Student: The target is a methyltransferase domain-containing protein from Actinomycetospora, possibly just one domain of it, and the binder is a nanobody.

Target sequence: MSDVLTFSREFVRSPWTTASPWPTSTAACDVALAPLPDHGDPVVLELGAGAGATSAVVQRRLGGRGRHLAVEVNPRLAAVLAARFPAVEVLRDDAVDALAGLAARGERVDLVVSTLPLSLAEDRGFLAAAGALLTPTGALTQVQHSWARLLPWARAAERALHEAFEEVVVSRTIWRNAPPATVTLARRPRR

Starting nanobody, numbered sequentially along the chain: QVQLQESGGGLEQAGDSLRLSCAASGLTLGNYNVGWFRQAPGKEREFVAYISARLGSTYYTNSVKGRFTISRDNAKNTVYLQMNSLKPEDTAVYYCARIPYVRTPDYTGWKFYWGQGTQVTVSS

The predicted pose of the binder on its target:
């Protein structure tokens, strides 16, 4: 995604077709799902679901509880997700459009898990839409490579996160991910 | 000035079909998520359907899936709601809306623009 910074939003959101299903590691998923309670009927929204590595962990954690929505722009991957996980409501759409549409539908979610590029996280409209979907006790978690935090837009994304949320924290480096990753947790969306 | 105008409402019998139109001025509807909402007497306005900006993906509330179809004609700057197999429960004022565009640098695009509404009445 960073290598295409000069390209249109459409190009950035159309993974170059056969995007390998090489998933976020189990360790990174565990950190990203830490805010997910082991009780009740939480609603989880997954952005950038890909081949379903994170989706599988969410499904195991939910164990038939709550609801699981997954947004995936690639039609082939979205079809694979729907076939693999019948209990997941798969939304084939651009993530920004999906957030706006879900908010307009009156949906509320307890956890948003995003593996989308960090450059999208600096988009204040995107963060405002995600915050509007969250319940007051809900959280957004963003998975990124550790090196991505050194990039120029990482500071802009961090500022945008703090403008949209009252609490923003970054995990320790998750070395059992290739490449190493961090997870940003954002809570208490500003209203 | 942005204006959305719904049309095509009326009185129908259960099982009939009706097509609503939403025409816009001051706004290119093809650049936005556009939705249909409805408000029955004594109830809050509720979501019916929308069509997404970039992929044209469509979404429906459960009670209308399989019966209603949202579509867009960009040449006419118009969004349609085809309502088939109408039921008395579909009776409401139907509103067209531009759903907020979240990728604006100043958040001013994070506002609905609503039409005036068109009445749909379905009798048994």
């Amino acid at each position: 995604m960073s290598d295409v910074l000069t390209f249109s939003r459409e190009f950035v959101r159309s993974p170059w077709t056969t995007a390998s299903p090489w998933p976020t590691s189990t360790a990174a998923c565990d950190v990203a799902l830490a805010p997910l309670p082991d009780h009740g009927d939480p609603v989880v929204l997954e952005l950038g679901a890909g081949a379903g590595a994170t989706s599988a962990v969410v499904q195991r954690r939910l164990g038939g509880r709550g609801r699981h929505l997954a947004v995936e722009v690639n039609p082939r991957l979205a079809a694979v997700l729907a076939a693999r996980f019948p209990a997941v409501e798969v939304l084939r759409d651009d993530a920004v459009d999906a957030l706006a549409g879900l908010a307009a539908r009156g949906e509320r979610v307890d956890l948003v898990v995003s593996t989308l590029p960090l450059s999208l996280a600096e988009d204040r409209g995107f963060l405002a839409a995600a915050g509007a979907l969250l319940t007051p006790t809900g959280a957004l978690t963003q998975v990124q490579h550790s090196w991505a935090r050194l990039l120029p837009w990482a500071r802009a994304a961090e500022r945008a996160l703090h403008e949209a949320f009252e609490e923003v924290v970054v995990s320790r480096t998750i070395w059992r991910n290739a490449p190493p990753a961090t997870v940003t947790l954002a809570r208490r969306p500003r209203r | 000035q942005v204006q959305l105008q719904e049309s095509g409402g009326g009185l129908e019998q259960a099982g009939d079909s009706l097509r609503l139109s939403c025409a816009a001025s001051g706004l290119t509807l093809g650049n936005y998520n556009v939705g249909w909402f409805r408000q029955a007497p004594g109830k809050e306005r509720e979501f019916v359907a929308y069509i997404s900006a970039r992929l044209g993906s469509t979404y429906y509330t459960n009670s209308v899936k399989g019966r209603f179809t949202i579509s867009r004609d960009n040449a006419k700057n118009t969004v349609y709601l085809q309502m088939n197999s109408l039921k008395p429960e579909d009776t409401a004022v139907y509103y067209c809306a531009r759903i907020p565009y979240v990728r604006t640098p100043d958040y001013t695009g994070w506002k609905f623009y609503w039409g005036q509404g068109t009445q749909v009445t379905v009798s048994s």

Where is the site?

Tutor: It spans two alanine-rich helical stretches of the target, V96 to R105 and G125 to L133, plus strand residue R92 and the acidic loop pair D93 and D94. Every structure and outcome here reflects a computer prediction, not a lab result. Each variant is compared with its parent, the best design so far.

Student: Quick sanity check on Y50A: predicted gain, loss, or wash?

Tutor: A large loss. The binder's Y50, in CDR2, rests against target G101 and R105, and with alanine there is no reliable docking. Glycine leaves room on a helix surface, which the aromatic ring probably fills and a methyl cannot.

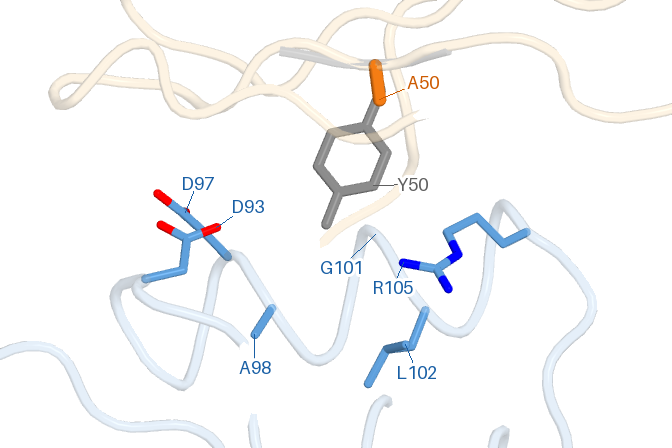
Y50A overlaid on the parent's pose near target G101 and R105, with the old side chain gray, the new one orange and target residues blue. The close-ups each come from a single predicted structure, whose polar contacts are dashed; the text goes by what most predictions agree on, which may be fewer bonds.

Student: Is Y50G a predicted improvement over the parent?

Tutor: No, it's a big step backward, again without a trustworthy complex. Glycine offers no side chain to cover target G101 and R105, and may also loosen the binder's backbone.

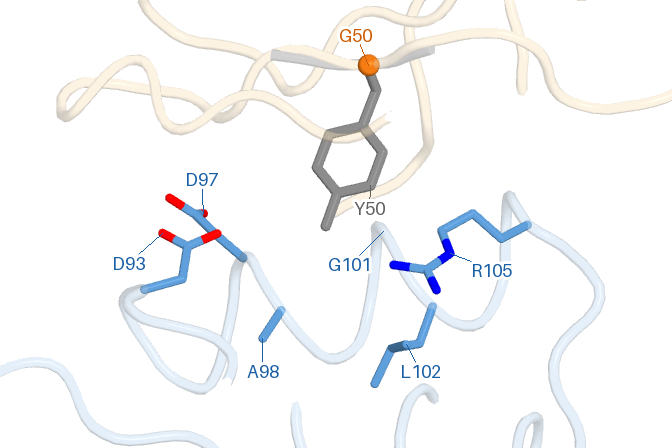
Y50G overlaid on the parent's pose near target G101 and R105.

Student: Is R54E expected to bind more tightly or more loosely?

Tutor: Much more loosely. In CDR2, R54 forms a salt bridge with target D94, while its backbone hydrogen-bonds to target D97. The variant finds no convincing placement, plausibly because glutamate brings negative charge up to those aspartates.

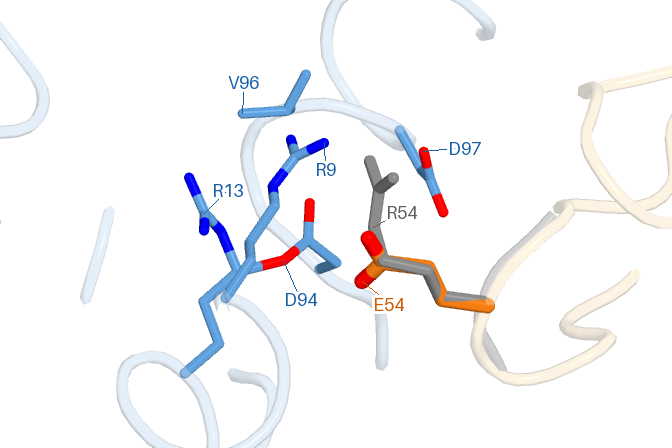
R54E overlaid on the parent's pose near target D94 and D97.

Student: What's the prediction for I99V: gain, loss, or wash?

Tutor: A loss. The binder's I99, in CDR3, lies against target A100 and A104. Valine is only one carbon shorter, yet the docking becomes uncertain. Alanines protrude so little that the binder may have to supply the reach.

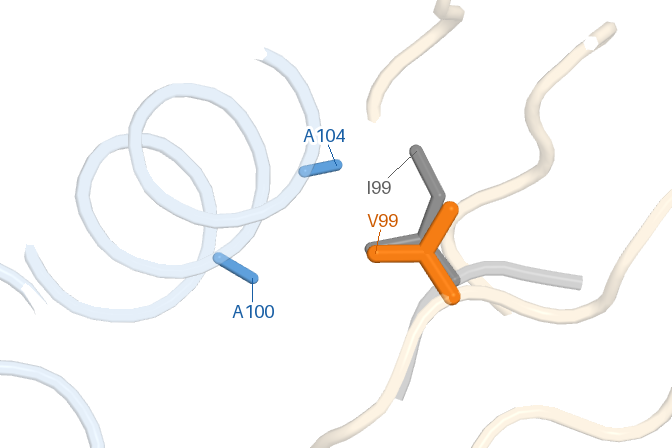
I99V beside target A100 and A104.

Student: Does R54K improve on the parent in the predictions?

Tutor: Yes, it's an improvement and becomes the parent. Lysine keeps the packing and salt bridge with target D94, and the backbone hydrogen bond to target D97. Positive charge suits this acidic patch, but the unchanged contacts don't explain lysine's advantage.

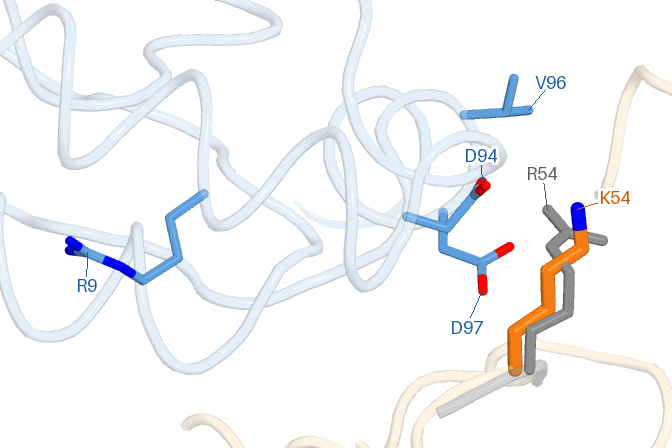
R54K beside target D94 and D97.

Student: Relative to that parent, is L55F modelled as tighter or looser?

Tutor: Far looser. L55 in CDR2 sits against target R92 and D93, and with phenylalanine no dependable binding arrangement emerges. A broad, rigid ring may not fit where leucine does.

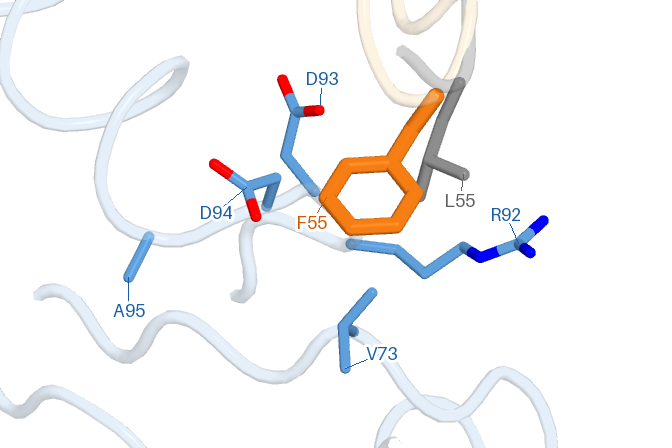
L55F overlaid on the parent's pose near target R92 and D93.

Student: And S52L: a computed gain, loss, or wash?

Tutor: A heavy loss, with the binder's placement left in doubt. S52 in CDR2 hydrogen-bonds to target D93. Leucine has no hydroxyl to donate, and would presumably crowd the carboxylate with nonpolar bulk.

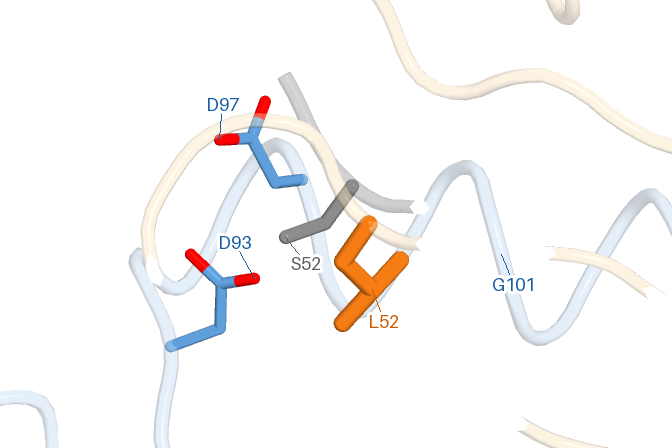
S52L beside target D93 and D97.

Student: Is Y101G expected to improve binding?

Tutor: No, it's a major step backward. The binder's Y101, in CDR3, leans on target V96, and the glycine variant has no credible docking. Losing the ring probably costs both hydrophobic contact and support for the loop.

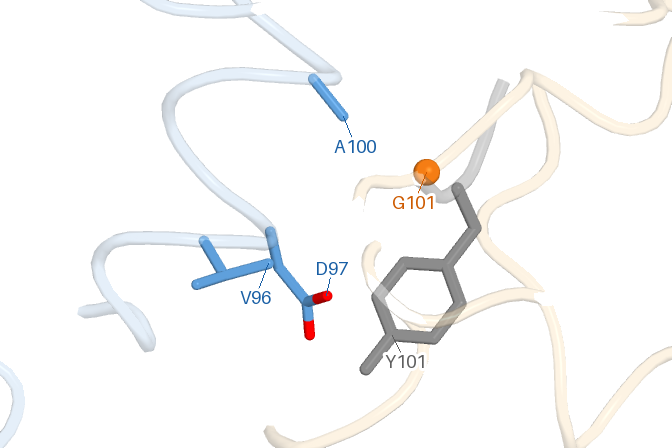
Y101G beside target V96 and A100.

Student: With K54 in place, is Y50G predicted to be tighter or looser?

Tutor: Much looser, and the complex is again uncertain. Y50 still covers target G101 and R105 in this parent, and lysine at binder position 54 apparently can't make up for removing it.

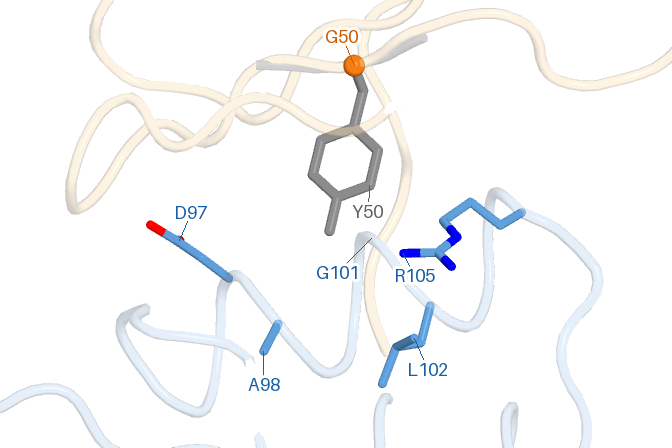
Y50G overlaid on the K54 parent's pose near target G101 and R105.

Student: How does K54D come out: predicted gain, loss, or wash?

Tutor: A large loss, with no reliable docking. Aspartate can't keep lysine's salt bridge to target D94. Both acidic swaps here fare badly, which points to charge repulsion.

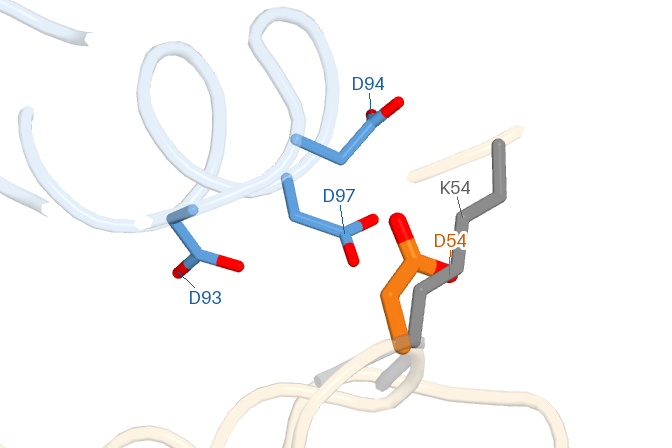
K54D overlaid on the parent's pose near target D93, D94 and D97.

Student: Is N33P a modelled improvement?

Tutor: No, it's far behind the parent. N33 in CDR1 packs against target D97 and hydrogen-bonds to its backbone, whereas proline only grazes target A100. The binder's Y50 gains hydrogen bonds to the backbone of target D97 and G101, and S52 meets target D97, but Y50 leaves target R105 and F112 leaves target A104. The gains seem not to repay the losses, and proline may also strain the binder's backbone.

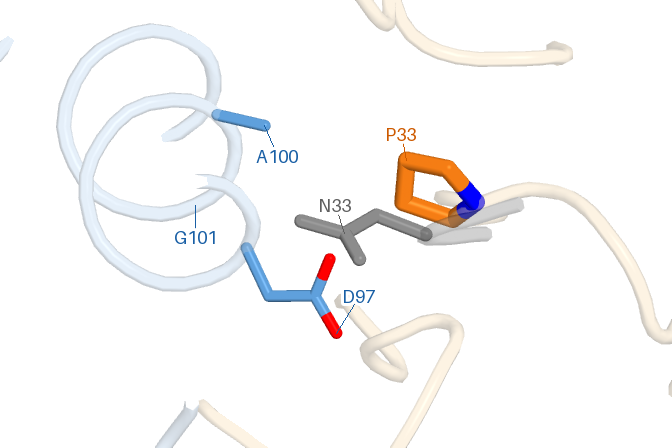
N33P beside target D97 and A100.

Student: Is S57D expected to be a tighter or a looser binder?

Tutor: Far looser. S57 in CDR2 hydrogen-bonds to the backbone of target R92, and with aspartate the docking is doubtful. A carboxylate can't donate that bond, and target D93 next door probably repels it.

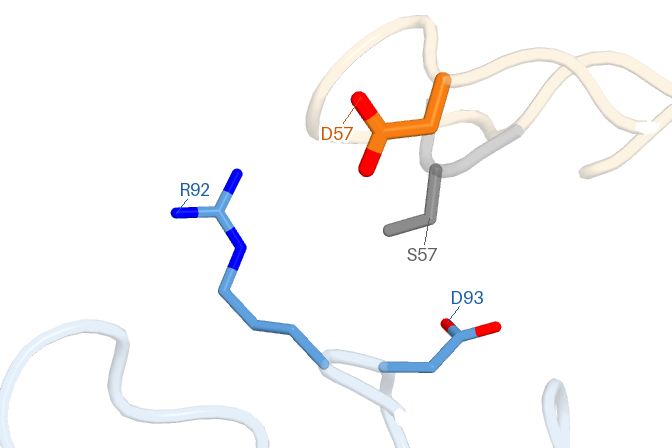
S57D beside target R92 and D93.

Student: Quick check on I99R: computed gain, loss, or wash?

Tutor: A large loss, with no convincing complex. Isoleucine's partners, target A100 and A104, offer only methyl side chains, so a long, charged arginine is likely a poor match.

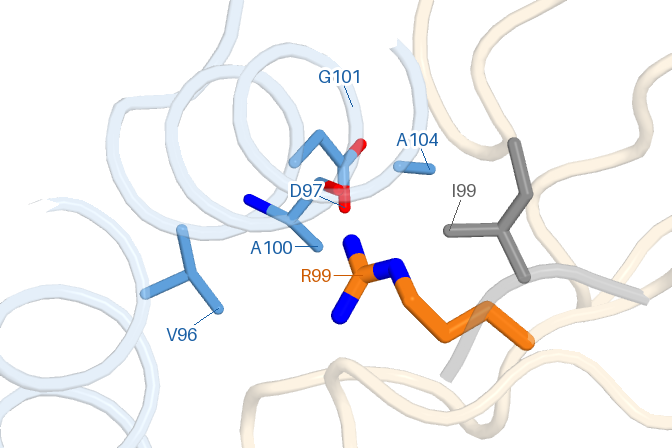
I99R overlaid on the parent's pose near target A100 and A104.

Student: Do the predictions put S57T ahead of the parent?

Tutor: No, far behind. Threonine keeps the hydrogen bond to the backbone of target R92 and adds contact with target D93. The binder's S52 also meets target D97, and Y59 meets target R105. These contacts don't explain the drop, a reminder that more contact needn't mean a better design.

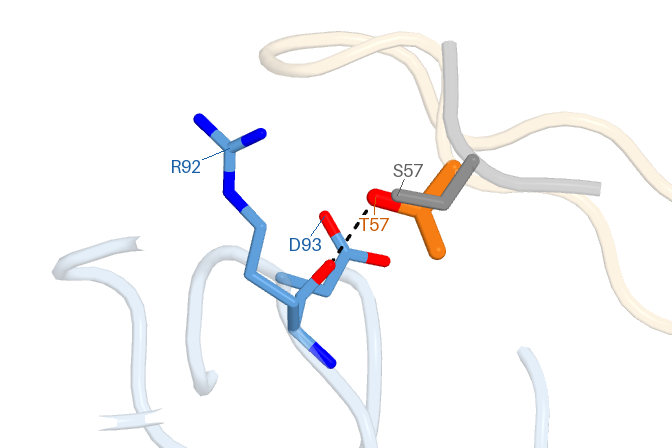
S57T beside target R92 and D93.

Student: Is R103M modelled as tighter or looser?

Tutor: Much tighter, and it becomes the parent. In CDR3, R103 packs against target V96 and forms a salt bridge with target D123. Methionine gives up both, just brushing target G125, and the binder shifts. Its N33 now hydrogen-bonds to the side chain of target D97 instead of the backbone and touches target A100, while F47 reaches target A104. Binder Y50 loses target R105, and I99 loses target A100. Since methionine contributes so little contact, the benefit probably comes from freeing the binder to settle differently.

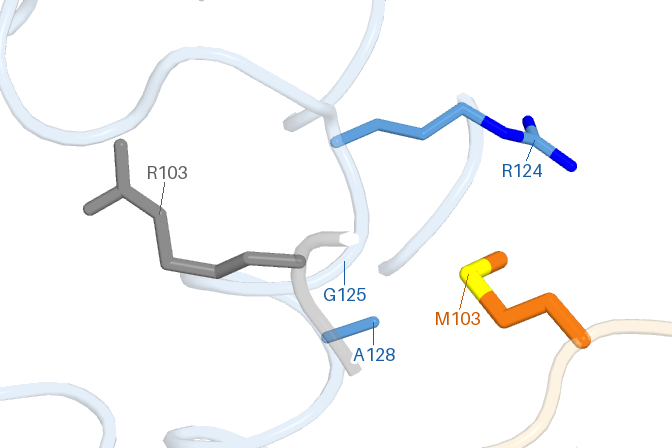
R103M near target G125 and A128, with the old binder overlaid on the new pose.

Student: On this parent, is I99A a predicted gain, loss, or wash?

Tutor: A large loss. I99 rests on target A104, while alanine scarcely reaches target A100. The binder moves, its Y101 comes off target A128 and A129, and its W110 loses a hydrogen bond to the backbone of target A129. Isoleucine may therefore help position the rest of CDR3.

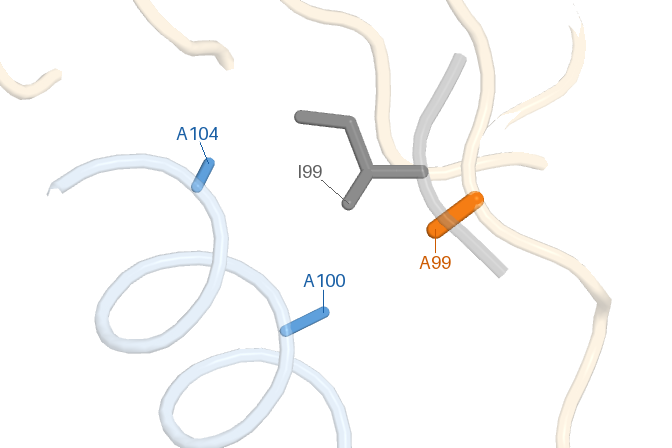
I99A beside target A100 and A104.

Student: Is Y101L an expected improvement?

Tutor: No, it's a step backward. The binder's Y101 now lies across target A128 and A129, whereas leucine makes only glancing contact with target V96. The binder shifts and I99 regains target A100, apparently too little compensation. A flat ring seems to cover these alanines better.

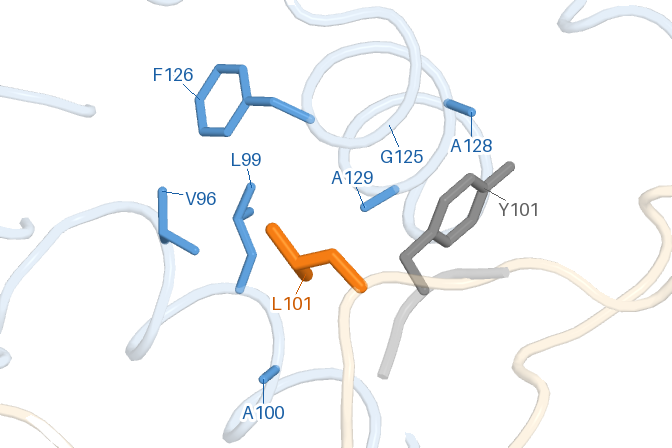
Y101L beside target V96, A128 and A129.

Student: With M103 present, is the reversal K54R predicted to be tighter or looser?

Tutor: Looser. Both residues pack against target D94 and D97, form salt bridges with each, and make a backbone hydrogen bond to target D97. With arginine, however, the binder's Y101 loses target A128, and W110 loses its bond to the backbone of target A129. Lysine comes out ahead in both settings, here perhaps because it lets CDR3 sit better.

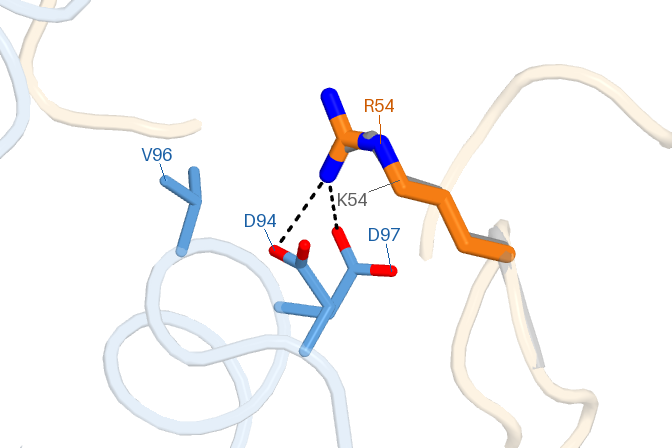
K54R beside target D94 and D97.

Student: So which design is best overall?

Tutor: R54K+R103M, which has a confidently modelled interface and is predicted to bind far better than the start.

Final nanobody: QVQLQESGGGLEQAGDSLRLSCAASGLTLGNYNVGWFRQAPGKEREFVAYISAKLGSTYYTNSVKGRFTISRDNAKNTVYLQMNSLKPEDTAVYYCARIPYVMTPDYTGWKFYWGQGTQVTVSS

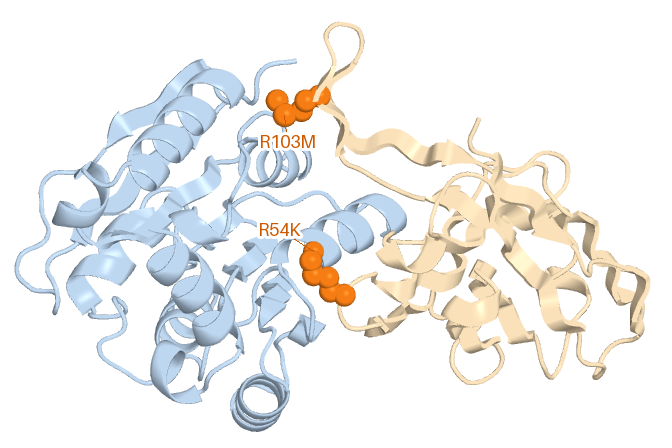
The final complex, with the target pale blue, the binder pale orange and the changed side chains K54 and M103 as orange spheres.

Student: What does this target want from a binder?

Tutor: At the acidic patch, the predictions favor positive charge at binder position 54, preferably lysine, bridging target D94 and D97. Around it they favor compact hydrogen-bonding residues: N33 for target D97, S52 for target D93 and S57 for the backbone of target R92. Leucine is preferred to phenylalanine at binder position 55.

On the helices, they favor substantial hydrophobic and aromatic side chains: Y50 over target A100 and G101, I99 against target A104, and Y101 across target A128 and A129. The binder's W110 spans both helices, and F37, F47 and F112 surround target A104, though no swap tests those four. At binder position 103, methionine is preferred to arginine, even at the cost of a salt bridge.

The predictions argue against acidic residues at binder positions 54 and 57, smaller side chains at 50, 99 and 101, arginine at 99, proline at 33, and extra bulk at 52, 55 and 57.